# A nanobody against a YciI family protein

The target is a YciI family protein from Hyphomicrobiales, and the sequence shown may be a single domain of it.

Target sequence: MLFAVLLQDDPERLHLREGHRDEHLAYVAAQGGRIIAVGALRPQPEDEPQGALWLVHADTKEAAQALVEGDPFFKLGLRRSVYIFHWRKGVWSEPFARCMSTIDGETNT

The site spans a charged stretch from D10 to E23, a helical patch around F74 and L76, and a strand running from R80 to Y83. The binder is a nanobody of 119 residues, numbered sequentially rather than by an antibody scheme.

Starting design: QVKLQESGGGLVQPGESLTLSCAVSVRLDNLIVTGWYRQAPGKQREMVASINRGGRTSYLDSVKGRFTVSRDNTKNTVKLQMNSLKPEDTAIYYCNAIRWENGQNYHYWGQGTQVTVSS

Predicted complex (target, then binder):
Amino acid sequence: MLFAVLLQDDPERLHLREGHRDEHLAYVAAQGGRIIAVGALRPQPEDEPQGALWLVHADTKEAAQALVEGDPFFKLGLRRSVYIFHWRKGVWSEPFARCMSTIDGETNT
Amino acid sequence: QVKLQESGGGLVQPGESLTLSCAVSVRLDNLIVTGWYRQAPGKQREMVASINRGGRTSYLDSVKGRFTVSRDNTKNTVKLQMNSLKPEDTAIYYCNAIRWENGQNYHYWGQGTQVTVSS
Repeated sequence: MLFAVLLQDDPERLHLREGHRDEHLAYVAAQGGRIIAVGALRPQPEDEPQGALWLVHADTKEAAQALVEGDPFFKLGLRRSVYIFHWRKGVWSEPFARCMSTIDGETNT
Repeated sequence: QVKLQESGGGLVQPGESLTLSCAVSVRLDNLIVTGWYRQAPGKQREMVASINRGGRTSYLDSVKGRFTVSRDNTKNTVKLQMNSLKPEDTAIYYCNAIRWENGQNYHYWGQGTQVTVSS
């Protein structure tokens, strides 16, 4: 199943990104593609990140939540809140649909 | 629902040490992060040191190498060892705990303990 994860950062703990960014990225990369995409959220392009949006492939919401909780940024208390939603296809662009077929190829075969 | 009580603050000379202690009313394993913030007069509150459930620590840059945060899961206490104290460390120090519940972090605070480093 696909999940959308909306993460908001604690404004009093934003300094925790410095020195921990590489560990966070290594964690994401190590999840075997279950964390499909991670994007930092900024009000303007020049601003520091204030949160993130993730696209996650997991069997249950609890499994998606465990992926969030394993993240060094979560363990350090960077996240003020995390919202996890079931994300279902509405309309996908052709490039995105092609990318997602590669991820779900086992299910389609 | 989480109660925090600080102790160990006081007046010291520059270069001296203090140990702050925080008694926590719940098991520390129920909290994702515990630690210390400080607020000097006319300044915003800032994180000084934190320690997570796994024992990983994080520090304000200006205190790295001088301050050490630790926890004792048996006694449900969090400590801040403050060495080589400087006048700019003068502040009210607050114990803090973060509990993760229902997709949100809940912060719990002690009443604070004054640390004054004479100039």

All structures and outcomes here come from computation, with no affinity measured. Each trial makes one or two swaps in the binder's running best and is judged against it.

## Contacts from CDR2 and CDR3

Trial 1 makes the swap N52R in CDR2, where the asparagine hydrogen-bonds to the backbone of target K75. The result is a large predicted loss. The variant has no reliable placement on the target. A short amide probably suits this close approach to the backbone, whereas arginine adds length and a positive charge near a lysine.

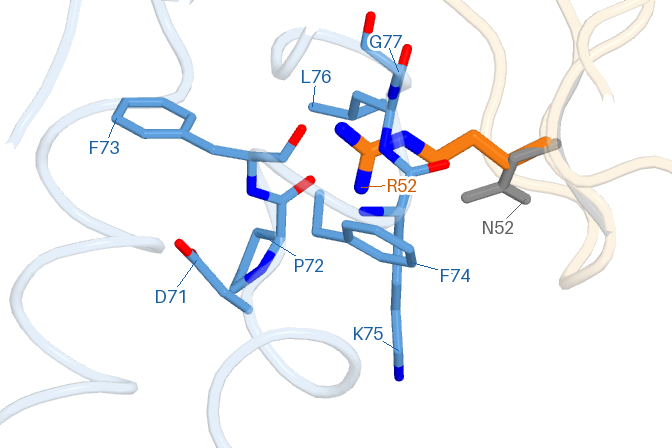
N52R laid onto the earlier pose near target F74, K75 and L76, with the old side chain gray, the new one orange and target residues blue. In every panel, a dashed line is a polar contact in that particular model; the discussion ignores those that don't recur across predictions.

Trial 2 tests Q104R in CDR3, replacing a glutamine that hydrogen-bonds to target Y83. Predicted affinity decreases sharply, and the modelled complex becomes uncertain. Arginine cannot accept a hydrogen bond with its side chain as glutamine can, and its charge may be unwelcome near target R80.

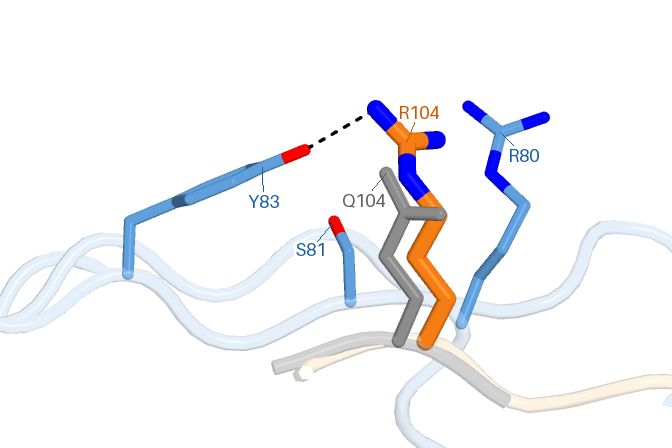
Q104R beside target R80, S81 and Y83.

In trial 3, I98S replaces a CDR3 isoleucine that rests against target R13. The swap is predicted to be very harmful, leaving no dependable binding geometry. Arginine has a hydrocarbon stem beneath its charged tip, and serine is probably too small and polar to cover it.

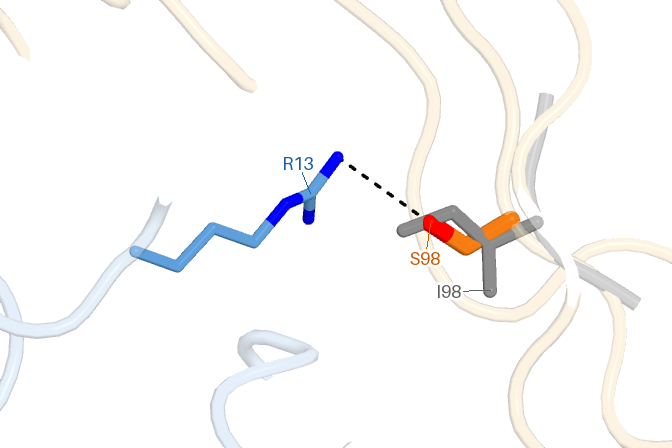
I98S next to target R13.

## The CDR2 partner of target R13

Binder S50 hydrogen-bonds to the same arginine, and trial 4 changes it with S50N. The predicted effect is strongly negative. No convincing pose emerges, although asparagine can also form hydrogen bonds. Its amide may not meet target R13 at the distance and angle that the hydroxyl does.

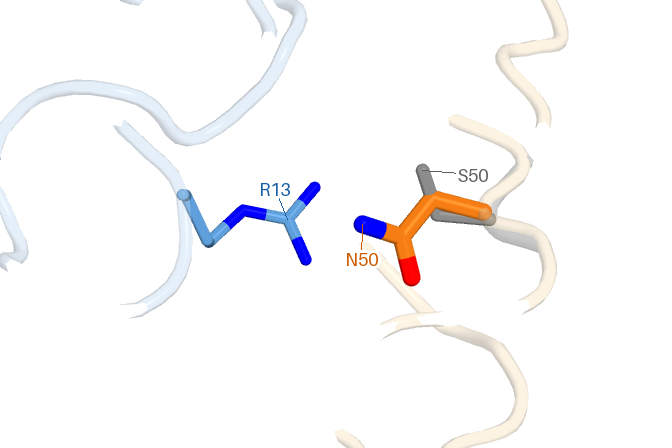
S50N laid onto the earlier pose beside target R13.

Trial 5 replaces that hydrogen-bonding serine with an acid, S50E. This is predicted to be harmless but no real improvement, so serine stays. E50 forms a salt bridge with target R13, and binder Q104 gains contact with target S81. However, binder Y37 and M47 lose their packing against target E12 and H15 respectively, and binder W100 loses its hydrogen bond to target E69. The gains and losses may simply cancel.

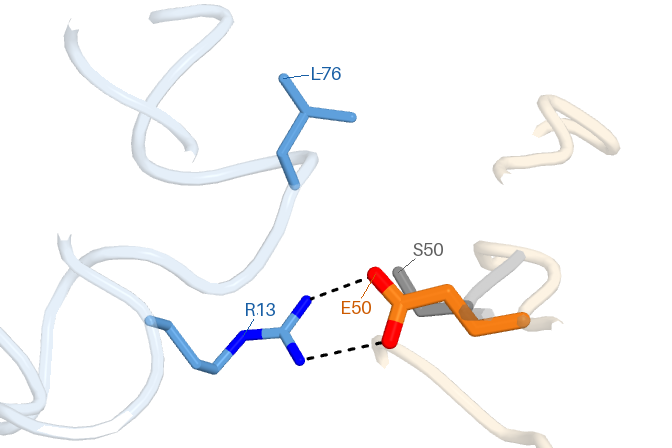
S50E with target R13 and L76.

## The hydrophobic patch and the flanks of CDR3

Trial 6 combines I32T and N105G. In CDR1, I32 lies against target F74. In CDR3, N105 hydrogen-bonds to the backbone of target R79 and both packs and pairs backbones with target R80. Together the swaps give a large predicted loss, with no trustworthy pose. Threonine offers less hydrophobic surface and glycine removes the amide, so either could be responsible.

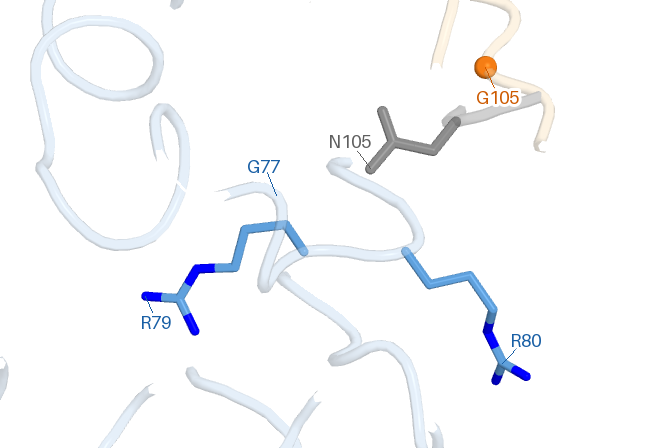
N105G laid onto the earlier pose near target G77, R79 and R80.

Trial 7 pairs I32L, again at the contact with target F74, with G103Y, at a CDR3 glycine that shares a backbone hydrogen bond with target V82. Predicted affinity increases, and this variant becomes the running best. Both contacts survive, while binder V33 loses its packing against target L76. Leucine may fit the phenylalanine ring better, but this trial alone cannot divide the credit.

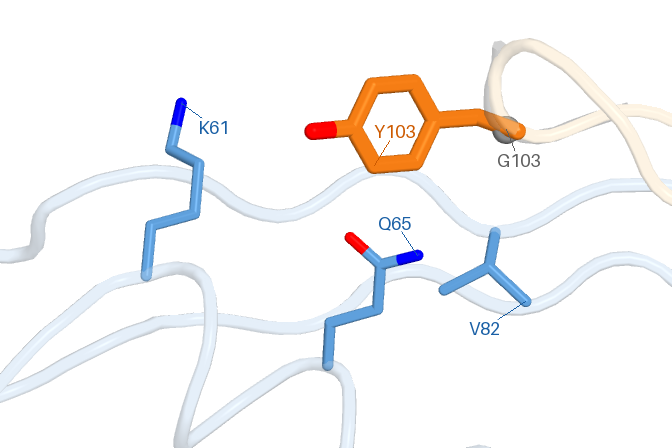
G103Y with target K61, Q65 and V82.

Trial 8 introduces H107E at a CDR3 histidine that hydrogen-bonds to target D10. The swap is predicted to be very harmful, and the binder's position is no longer well defined. Glutamate likely replaces a hydrogen-bond donor with a charge that repels the aspartate.

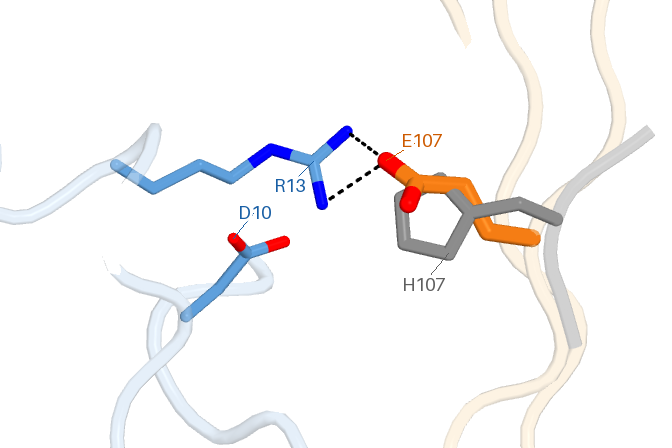
H107E near target D10 and R13.

## In and around CDR2

Trial 9 returns to the serine bonded to target R13, this time with S50T. The result is a predicted loss. Threonine keeps the hydrogen bond, and binder Y103 even gains contact with target Y83, so the contacts do not explain the decline. Since the longer glutamate was tolerated, shape may matter more here than size alone.

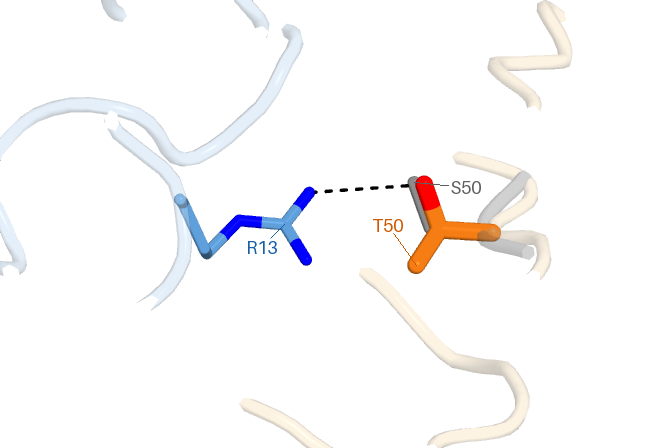
S50T beside target R13.

Trial 10 makes two swaps at the margins, V33G in CDR1 and S58P in CDR2. V33 now only grazes target R13 and K75 to G77, while S58 lightly brushes target L16, H20 and L76. Predicted affinity falls steeply, and no pose can be trusted. Glycine loosens a backbone and proline constrains it, so either might disturb the residues that make firmer contacts.

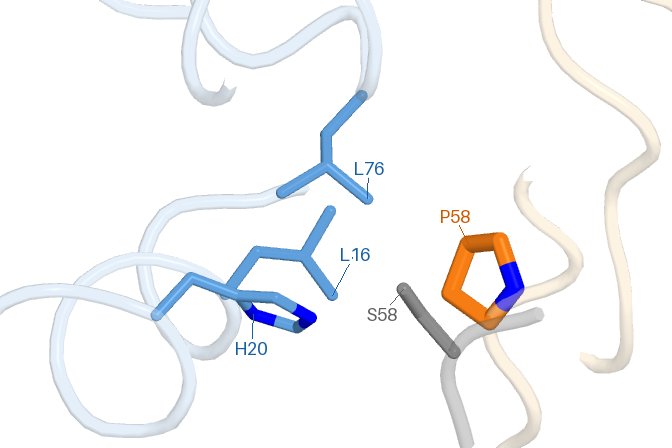
S58P near target L16, H20 and L76.

## CDR3 along the target strand

Trial 11 tests W100K. The tryptophan lies against target F74, S81 and V82 and hydrogen-bonds to target E69. The predicted effect is strongly negative, with the docking left unresolved. Lysine could in principle pair with the glutamate, but a thin, charged chain is probably a poor substitute for a broad aromatic surface.

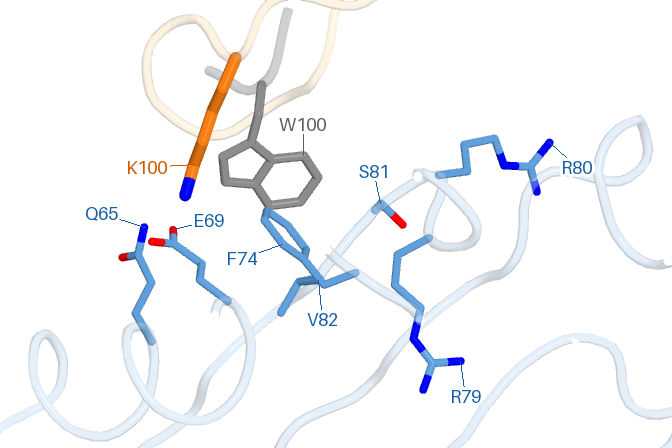
W100K laid onto the earlier pose among target E69, F74, S81 and V82.

In trial 12, N105D alters the residue that hydrogen-bonds to the backbones of target R79 and R80. A large predicted loss follows, and the model finds no reliable arrangement. An acid might seem suited to two arginines, but the bonds here are to their main chain. Aspartate lacks the amide NH₂ that can donate to a backbone carbonyl, which may be the difficulty.

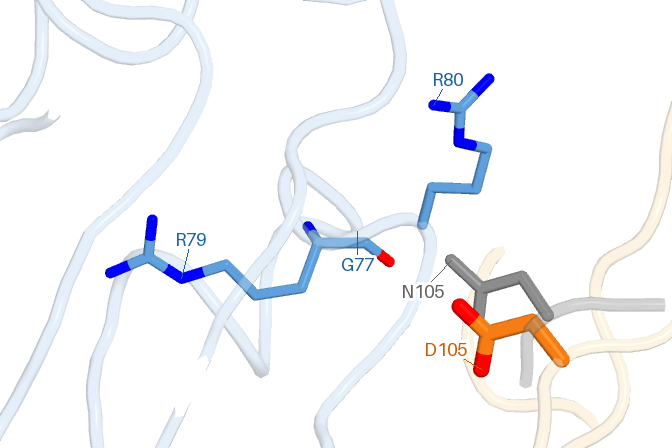
N105D laid onto the earlier pose near target G77, R79 and R80.

Trial 13 applies Y103G, restoring glycine at the backbone hydrogen bond to target V82. The swap is predicted to be helpful and is carried forward. The bond remains, so the tyrosine ring was apparently unnecessary, and glycine may let the loop turn more easily. The running best now differs from the start only by I32L, which isolates that swap as a predicted gain.

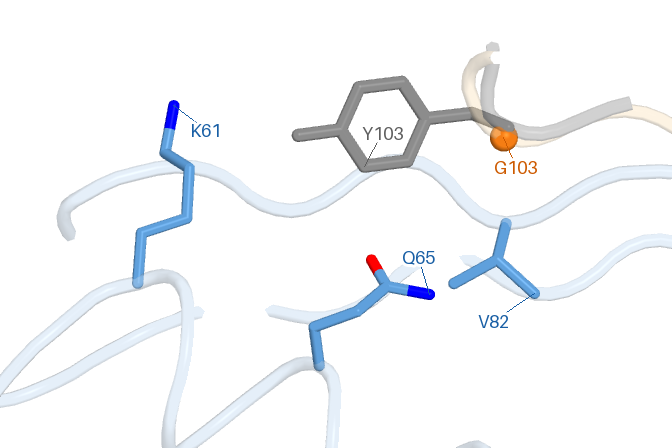
Y103G with target K61, Q65 and V82.

Trial 14 combines V33F, at the valine skimming target R13 and K75 to G77, with G103D, at the glycine paired with target V82. Predicted affinity decreases greatly, and the complex has no convincing geometry. Phenylalanine may crowd the interface, or aspartate may disturb the loop, but their effects cannot be separated.

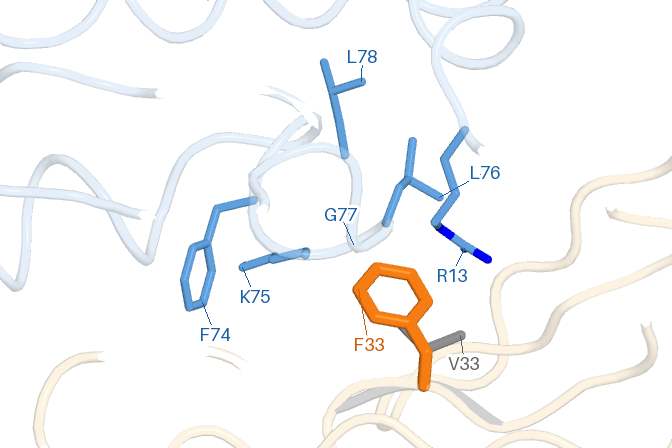
V33F laid onto the earlier pose near target R13, F74, K75 and L76.

Trial 15 retries Q104R with L32 in place, again replacing the glutamine bonded to target Y83. It is predicted to be very harmful here too, and the pose is uncertain. The leucine in CDR1 apparently cannot offset the arginine's effect on CDR3.

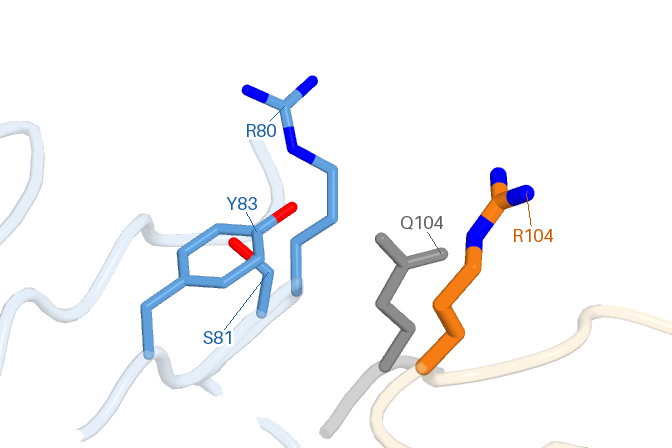
Q104R laid onto the earlier pose beside target R80, S81 and Y83.

## The edge of CDR1 and the aromatic contact

Trial 16 makes the swap L31F at a CDR1 position with no consistent target contact. The predicted effect is positive, and the variant becomes the running best. F31 has no steady contact either, but binder N105 trades its hydrogen bond to the backbone of target R79 for one to target D10. The benefit is presumably indirect, perhaps through the way the binder's loops settle against each other.

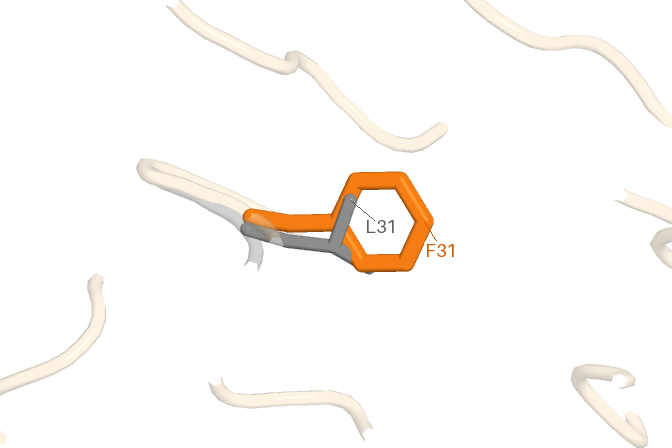
L31F, with no target residue close enough to be drawn.

Trial 17 joins W100Y with Q104R. The tryptophan now lies against target F74 and R79 to V82, and the glutamine still bonds to target Y83. The pair brings a large predicted loss and no dependable pose. Q104R was damaging alone in earlier designs, so this says little about tyrosine at position 100.

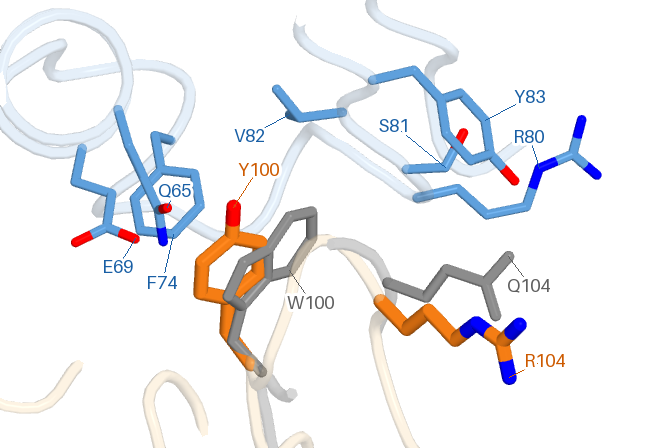
W100Y and Q104R laid onto the earlier pose near target F74, S81, V82 and Y83.

Trial 18 tests Q104R by itself in the design carrying F31, once more removing the amide that meets target Y83. Predicted affinity drops sharply, and the placement is again unreliable. The arginine is thus sufficient for a loss like that of the preceding trial.

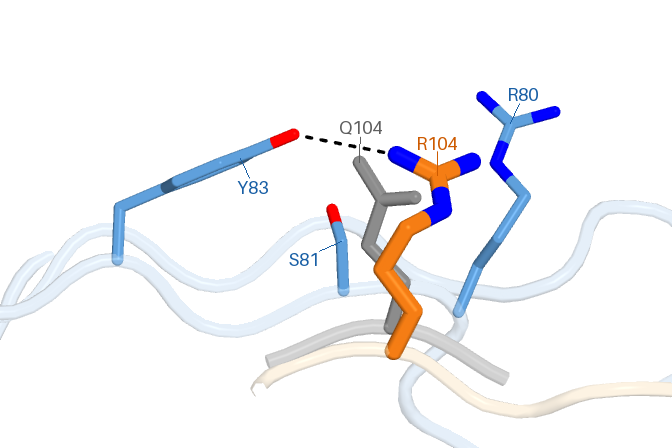
Q104R with target R80, S81 and Y83.

Trial 19 combines S58P, at the serine lightly touching target L16, H20 and L76, with W100F, at the tryptophan covering target F74 and R79 to V82. Predicted affinity is essentially unchanged, and neither swap is kept. P58 settles against target L16 and L76, while F100 retains packing only with target F74 and V82. Binder N105 switches back from target D10 to the backbone of target R79. The proline's added contact may offset the smaller ring. Its tolerance here also casts suspicion on V33G in trial 10, without proving the case.

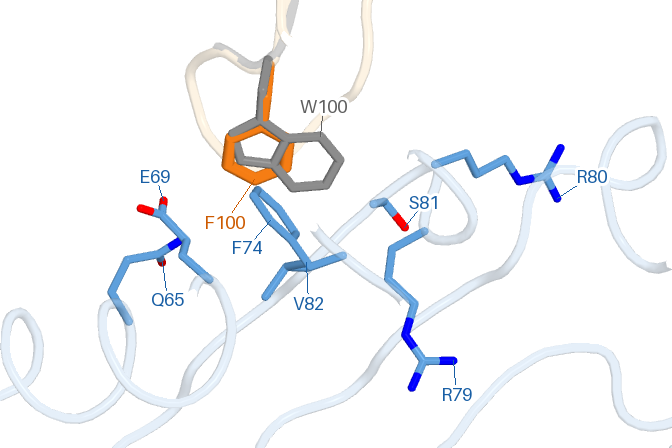
W100F among target F74, R80, S81 and V82.

## What this target favors

The best design overall is that of trial 16, carrying L31F and I32L. It shows a large predicted gain over the start, although its modelled interface is only moderately certain.

Final design: QVKLQESGGGLVQPGESLTLSCAVSVRLDNFLVTGWYRQAPGKQREMVASINRGGRTSYLDSVKGRFTVSRDNTKNTVKLQMNSLKPEDTAIYYCNAIRWENGQNYHYWGQGTQVTVSS

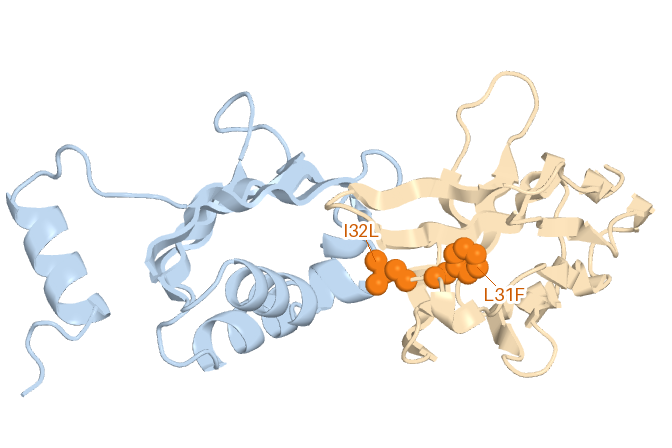
The final complex, with the target pale blue, the binder pale orange and the side chains that differ from the start as orange spheres.

At target F74, the predictions favor leucine at binder position 32 and an aromatic ring at 100, either tryptophan or, at least alongside P58, phenylalanine. Phenylalanine at 31 appears to help indirectly. Along the target strand, they favor glycine at 103 and neutral amides at 104 and 105, with H107 facing target D10.

Target R13 is best served in the models by a hydrophobic I98 and the small hydroxyl of S50, with glutamate at 50 an even trade. Binder N52 supplies a short amide for the backbone of target K75. Binder Y37, R45, M47 and R56 also engage the target's charged stretch, including salt bridges from R45 to target E12 and from R56 to target E23, but none was varied.

The predictions argue against arginine at 52 or 104, lysine at 100, acids at 105 or 107, serine at 98, and asparagine or threonine at 50. Both variants that altered V33 fared badly, though each carried a second swap. Overall, they favor keeping the polar contacts intact and refining the hydrophobic residues of CDR1.